Scientist: The target is methylated-DNA--protein-cysteine methyltransferase from Bacillaceae: MKLFTLYHSPIGILAVEQEDNIVIALHLEGSEFVQTTTDSVRNDQDPLLKEVVAQLEEYFRGERIIFNFPFESEGTEFQSDVWGILEQIPYGETRSYLEVATAIQKPKAVRAVGQANRRNPLPIIVPCHRVVGKNNSLTGYAGNQVDKKEYLLNLERKVLAKYKLV

The starting minibinder is: HSRKVKMPTLQHQIFEAKFLRARANEETKKEISSLIESLKDLKDRSEKGQVSEEDYQREYNRLNQRLKELMKKVKAE

Structure prediction before any mutation:
């Protein structure tokens, strides 16, 4: 059975889902979650969901840079390859879609990488916001949610600059 | 299906620990530095093939729990 909770974040209400003690989805505000998750039961007292919310709170306060709970993403082999590269992009850094495509050894698949990036079931946790486009910075992150991407990137850069030792 | 349960890599844990150390008091900095050295040691041994899968998982879980405890300690300061 799928369980979910809600978190009121600086970028809107987030919905976090878990199944069998594994985090399986994070839905940004403005997504279709509310209309498409009728098989998911709200449980704000679930220990894993409470831990995920606590870590998201820490992230948005600039106190956490790595999420530390079990998660998984279900997808095609191509999608999994893309999402795996996203997981390796360091906090406060960015990559181009071409760099991601090159990293999976498919440099001609830039458009398909962009589509896989948009279909990331775990935004923030799997950092699709750290991939930026050269040809149009208004696309490539959850479609119409570019402001949320800019918020996350600005947060990460400010936090990293504040705590870097020189 | 390409479904795999993910946990932070040792390199991720090292980065988080260094970030935590920058925010900790001096006593806790020493504890975190010890954790960082243990994480680096496990990472190095794993990359050199000098640790079994079972021993790797046991050490990873112990170090991960230690990191969680130190994060709580720094939060309480």
């Amino acid at each position: 059975m799928k369980l979910f909770t809600l978190y009121h974040s600086p970028i809107g209400i987030l919905a976090v889902e878990q199944e069998d003690n594994i985090v399986i989805a994070l839905h940004l505000e403005g997504s279709e979650f509310v209309q498409t998750t009728t098989d998911s039961v709200r449980n704000d007292q679930d220990p894993l969901l409470k831990e995920v919310v606590a870590q998201l709170e820490e992230y948005f306060r600039g106190e956490r840079i790595i999420f530390n709970f079990p998660f998984e993403s279900e997808g095609t082999e191509f999608q999994s390859d893309v999402w795996g590269i996203l997981e390796q992009i360091p906090y406060g850094e960015t990559r181009s879609y071409l760099e991601v495509a090159t990293a999976i050894q498919k440099p001609k698949a830039v458009r398909a990488v962009g589509q896989a990036n948009r279909r990331n079931p775990l935004p923030i946790i799997v950092p699709c916001h750290r991939v930026v486009g050269k040809n149009n910075s208004l696309t490539g992150y959850a479609g119409n949610q570019v402001d949320k991407k800019e918020y996350l990137l600005n947060l990460e850069r400010k936090v990293l600059a504040k705590y870097k030792l020189v | 299906h390409s479904r795999k349960v993910k946990m932070p890599t040792l390199q991720h844990q090292i980065f988080e620990a260094k970030f935590l150390r920058a925010r900790a008091n001096e006593e806790t900095k020493k504890e975190i530095s010890s954790l960082i050295e243990s994480l680096k040691d496990l990472k190095d041994r794993s990359e050199k093939g000098q640790v079994s899968e079972e021993d790797y998982q046991r050490e990873y879980n112990r170090l991960n729990q230690r990191l969680k405890e130190l994060m709580k300690k720094v939060k309480a300061e």

Colleague: All structures and binding effects here come from calculation rather than experiment.

Scientist: What do K6F, P8R and F19H do to the binder?

Colleague: Predicted affinity falls sharply. Originally, loop residue K6 pairs with target E87, P8 rests on target I66 and N68, and F19 in helix 1 nestles among target I65, V159 and Y163. The variant has no reliable placement, so lost charge pairing and hydrophobic contact are only possible causes.

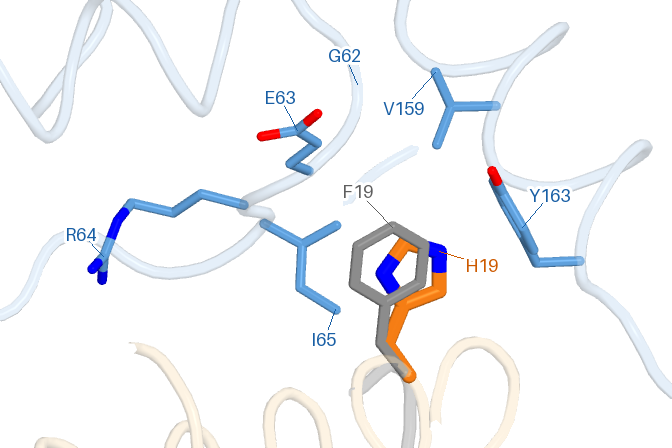
F19H overlaid on the earlier pose, old side chain gray and new orange, with target residues including I65, V159 and Y163 in blue. Throughout, dashed lines are the polar contacts of just the one model drawn; the discussion ignores those that don't recur across predictions.

Scientist: What about S2N, in the binder's opening loop?

Colleague: It is predicted to be beneficial and becomes the template for further swaps. Serine grazes target S73, G75 and S80, while asparagine makes no lasting contact, so the contacts don't explain the gain.

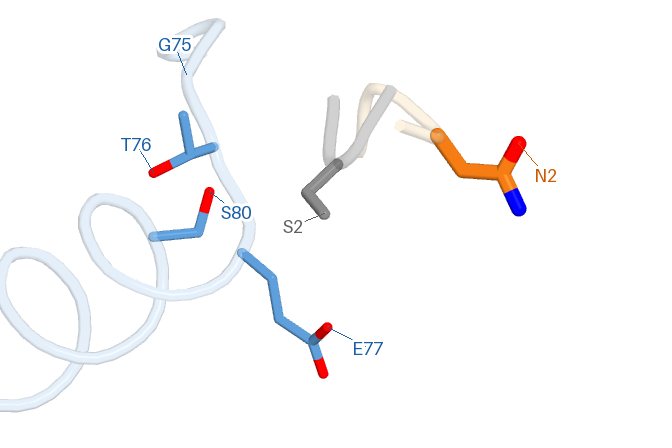
S2N near target G75, T76, E77 and S80.

Scientist: And V5F, P8Y and K68H?

Colleague: They are strongly disfavored by the calculation. Binder V5 lies against target I22 and P70, while P8 and, faintly, K68 touch target N68. Aromatic rings may crowd the loop, but no dependable pose emerges to show it.

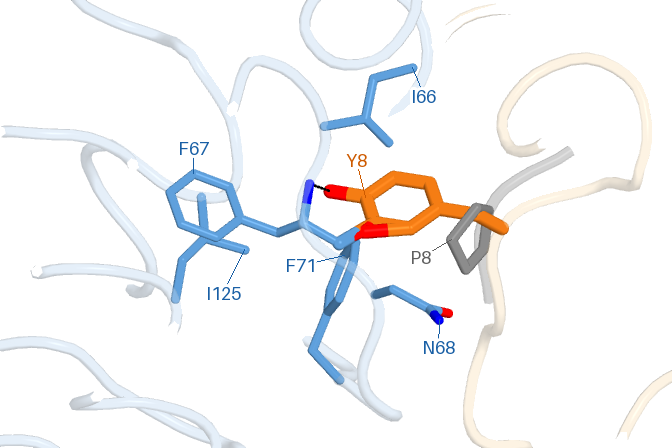
P8Y near target I66, F67, N68 and F71.

Scientist: How do H12Q, Q50K and N64K fare?

Colleague: Computed binding goes down. Binder Q12 keeps histidine's contacts, and position 50 stays off the interface. In helix 3, K64 touches target N68 without asparagine's hydrogen bond. That loss may be responsible, despite a new salt bridge from binder K68 to target E51.

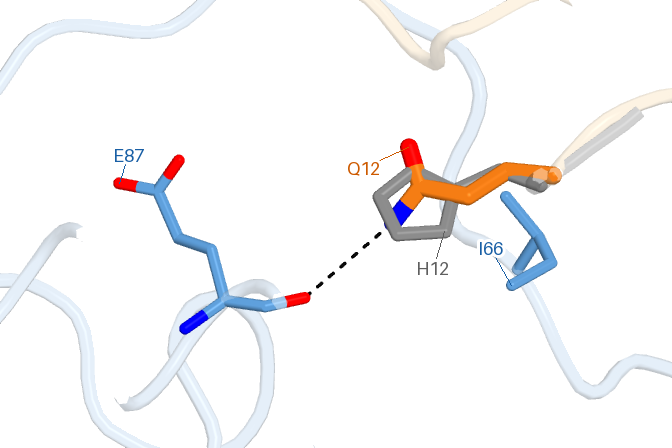
H12Q beside target I66 and E87.

Scientist: What happens with E16W, F19S and M71E?

Colleague: This is a far poorer predicted binder. Tryptophan loses glutamate's hydrogen bonds to the backbone of target I65 and I66, and little serine abandons phenylalanine's hydrophobic patch. Binder E71 pairs with target R64 but approaches the target's negatively charged E58. Any of the three could contribute.

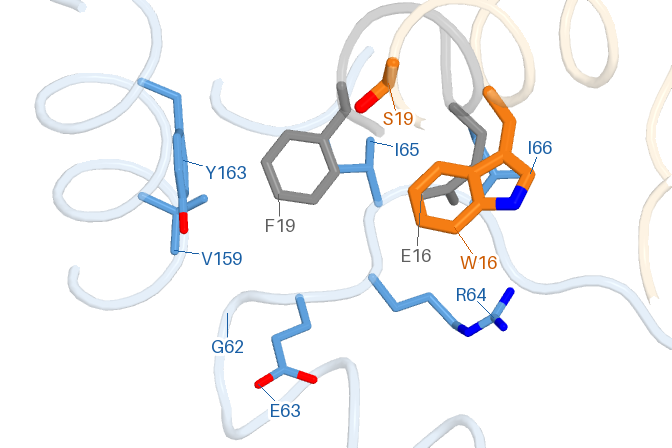
E16W and F19S with target G62 through I66, V159 and Y163.

Scientist: And K6W alone?

Colleague: Computed binding goes down steeply. Tryptophan keeps the backbone hydrogen bond to target F71 and hydrogen-bonds to target E87, but the salt bridge disappears, and binder M7 loses target F69. Lysine's charge probably matters, though bulk may also disturb the loop.

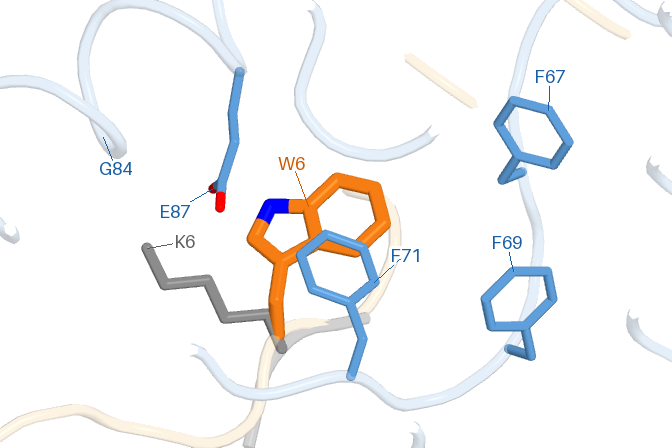
K6W near target F69, F71 and E87.

Scientist: What of R3V, F19W and K68L?

Colleague: They are predicted to be highly deleterious. Valine cannot reproduce R3's salt bridge to target E72, and tryptophan may be too large for F19's site, while K68 has little contact to lose. These are inferences, since the variant cannot be placed with confidence.

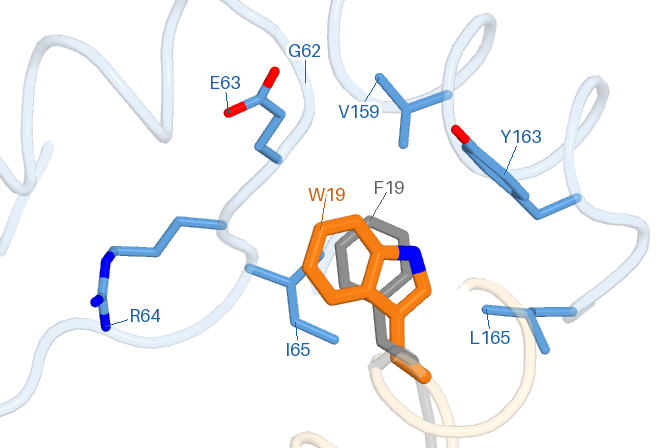
F19W among target I65, V159, Y163 and L165.

Scientist: How about H12Q, A22I and M71F?

Colleague: Predicted affinity rises, making this the template. In helix 1, Q12 still meets target I66 and the backbone of target E87, and isoleucine reaches target Y163 where alanine only skims target L165. In helix 3, phenylalanine keeps methionine's contact with target R64 and adds target E58. Broader packing may help, but no swap is isolated.

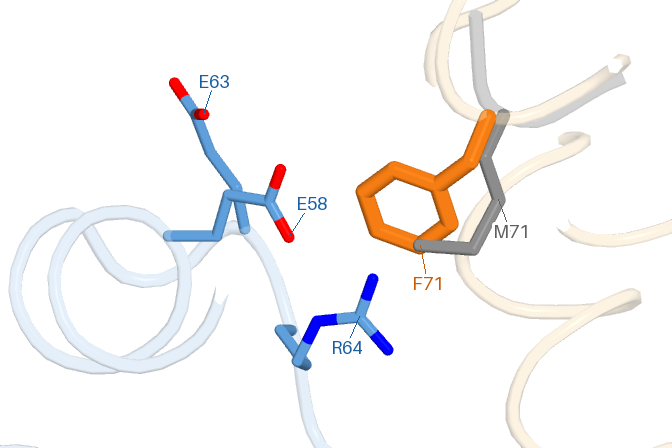
M71F beside target E58, E63 and R64.

Scientist: Suppose N2S, Q12H and I22A restore those starting residues?

Colleague: That gives a poorer predicted binder, so the template stands. Alanine loses target Y163, and histidine here lacks the hydrogen bond to target E87's backbone. Position 2 has no stable contact either way, making those losses the likelier causes.

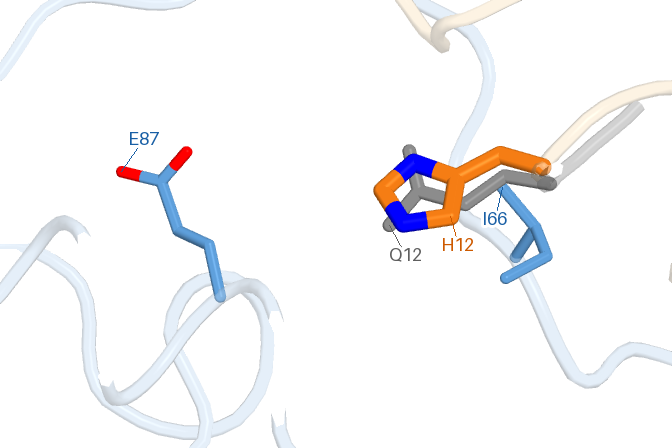
Q12H beside target I66 and E87.

Scientist: What does E26P do in helix 2?

Colleague: It is predicted to be neutral and isn't kept. Neither residue engages the target, although binder K68 now settles against target N68.

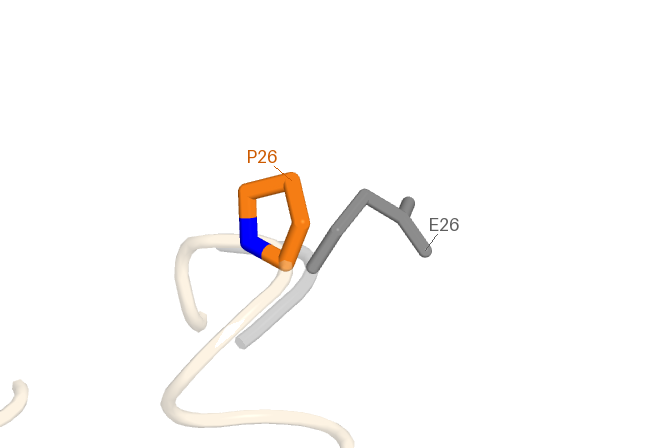
E26P, with no target residue close enough to draw.

Scientist: And R23Y, N64T and K68A?

Colleague: Predicted affinity falls a long way. In the template, binder R23 hydrogen-bonds to target E63's backbone and leans on target Y163, while N64 bonds to target N68, which K68 just brushes. The swaps may break both bonds, but the variant's pose is too uncertain to tell.

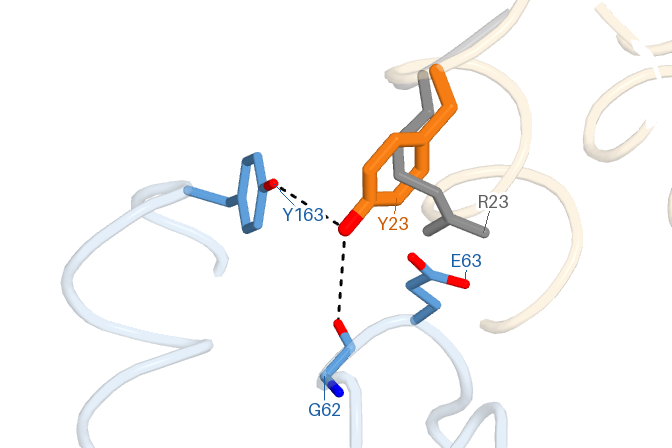
R23Y near target G62, E63 and Y163.

Scientist: What about K6V with Q12Y?

Colleague: The calculation strongly disfavors them. Tyrosine retains glutamine's contacts, and valine retains the backbone bond to target F71, but the salt bridge to target E87 goes, as does binder K75's to target E58. New packing by binder F15 and K68 apparently cannot compensate. Like K6W, this suggests position 6 needs its charge.

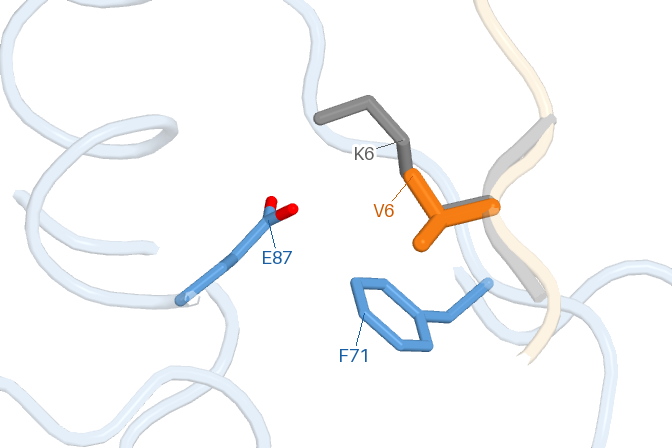
K6V beside target F71 and E87.

Scientist: And Y56H in helix 3?

Colleague: Computed binding is essentially unchanged, and tyrosine stays. Neither ring has a lasting contact with the target.

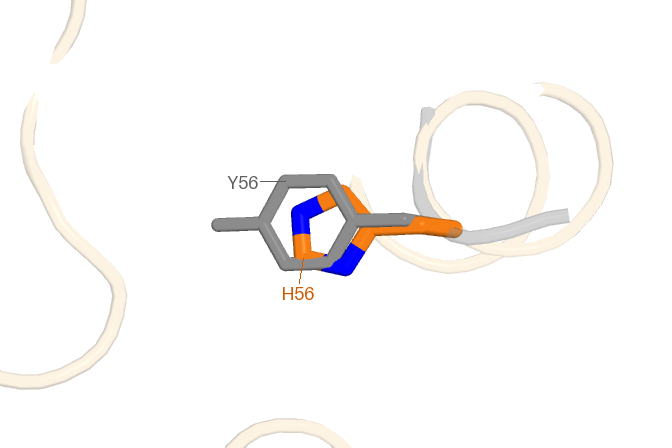
Y56H, with no target residue within drawing range.

Scientist: How do Q13M and F15D in helix 1 fare?

Colleague: They are favored by the calculation and join the template. Methionine loses glutamine's faint touch on target N68, aspartate grazes target I65 as phenylalanine does, and binder P8 loses target I66. These contacts don't account for the improvement.

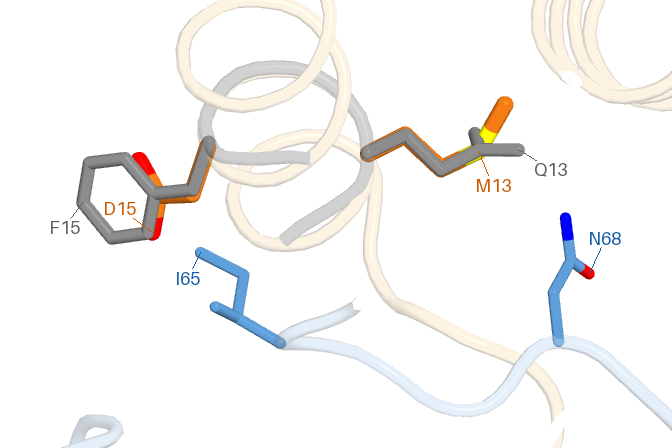
Q13M and F15D near target I65 and N68.

Scientist: What if N2S, I22A and F71M are combined?

Colleague: Predicted affinity holds about level, and the template stays. Packing against target Y163 and E58 diminishes, but serine bonds to target G75's backbone and binder P8 regains target I66, perhaps compensating. The earlier, deleterious reversal includes Q12H instead of F71M, hinting that glutamine matters, though the templates differ.

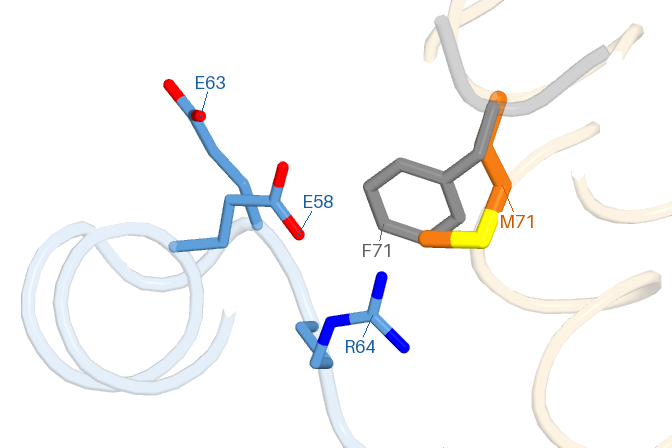
F71M beside target E58, E63 and R64.

Scientist: And R23M with F71R?

Colleague: The pair is predicted to be neutral and isn't adopted. Methionine still lies against target E63 and Y163 but loses the bond to E63's backbone. Binder R71 now bonds to that backbone and pairs with target E58, while sitting near the target's positive R64, which binder E16 no longer touches. Gains and losses may cancel.

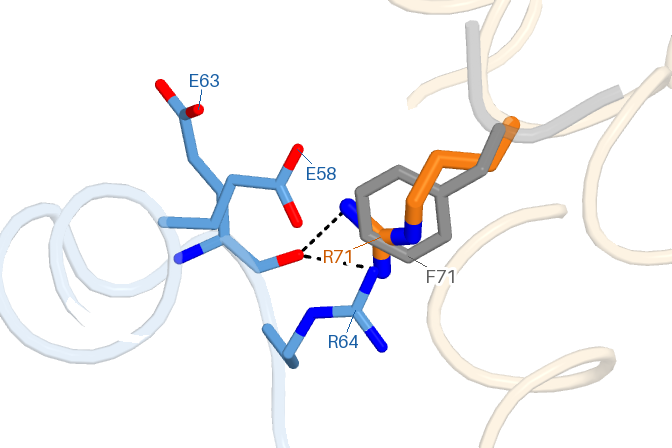
F71R beside target E58, E63 and R64.

Scientist: What does I22M do?

Colleague: Computed binding hardly moves, so isoleucine remains. Both hydrophobic side chains rest on target Y163, which seems to accept either shape.

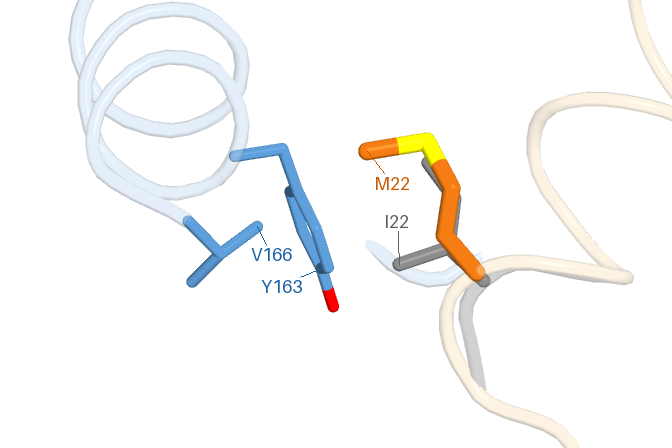
I22M near target Y163 and V166.

Scientist: Which design comes out best overall?

Colleague: The one carrying S2N, H12Q, Q13M, F15D, A22I and M71F, a far better predicted binder than the start, with a confidently modelled interface: HNRKVKMPTLQQMIDEAKFLRIRANEETKKEISSLIESLKDLKDRSEKGQVSEEDYQREYNRLNQRLKELFKKVKAE

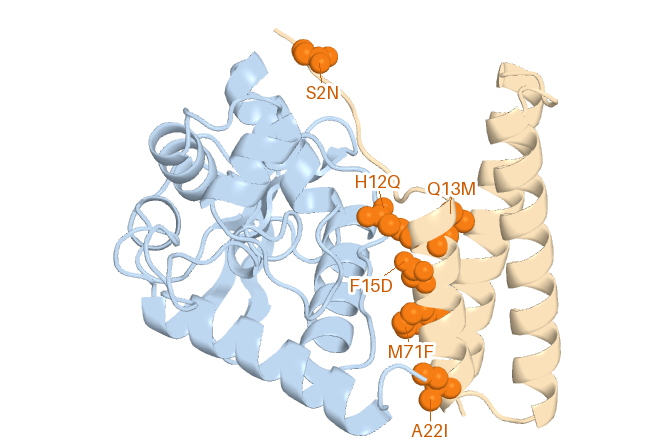
The final complex, target pale blue and binder pale orange, with side chains that differ from the start as orange spheres.

Scientist: So what does this target want from a binder?

Colleague: The predictions favor a loop whose backbone pairs with target F71, with lysine at position 6 facing target E87. Around it, nonpolar V5 and M7 cover target I22, F69 and P70, and R3 pairs with target E72.

In helix 1, they favor glutamine at 12, glutamate at 16 for the backbone of target I65 and I66, and phenylalanine at 19 against target I65, V159 and Y163. Binder I22 and R23 also meet that tyrosine, and both positions appear to tolerate methionine. In helix 3, N64 hydrogen-bonds to target N68, and position 71 accepts phenylalanine, methionine or arginine against target R64 in the combinations tried.

The clearest thing to avoid is replacing binder K6 with an uncharged hydrophobic residue. Variants with bulky residues at 5 or 8, or replacements at 16, 19 or 64, are also disfavored, although those swaps always come with others, so their individual costs remain uncertain.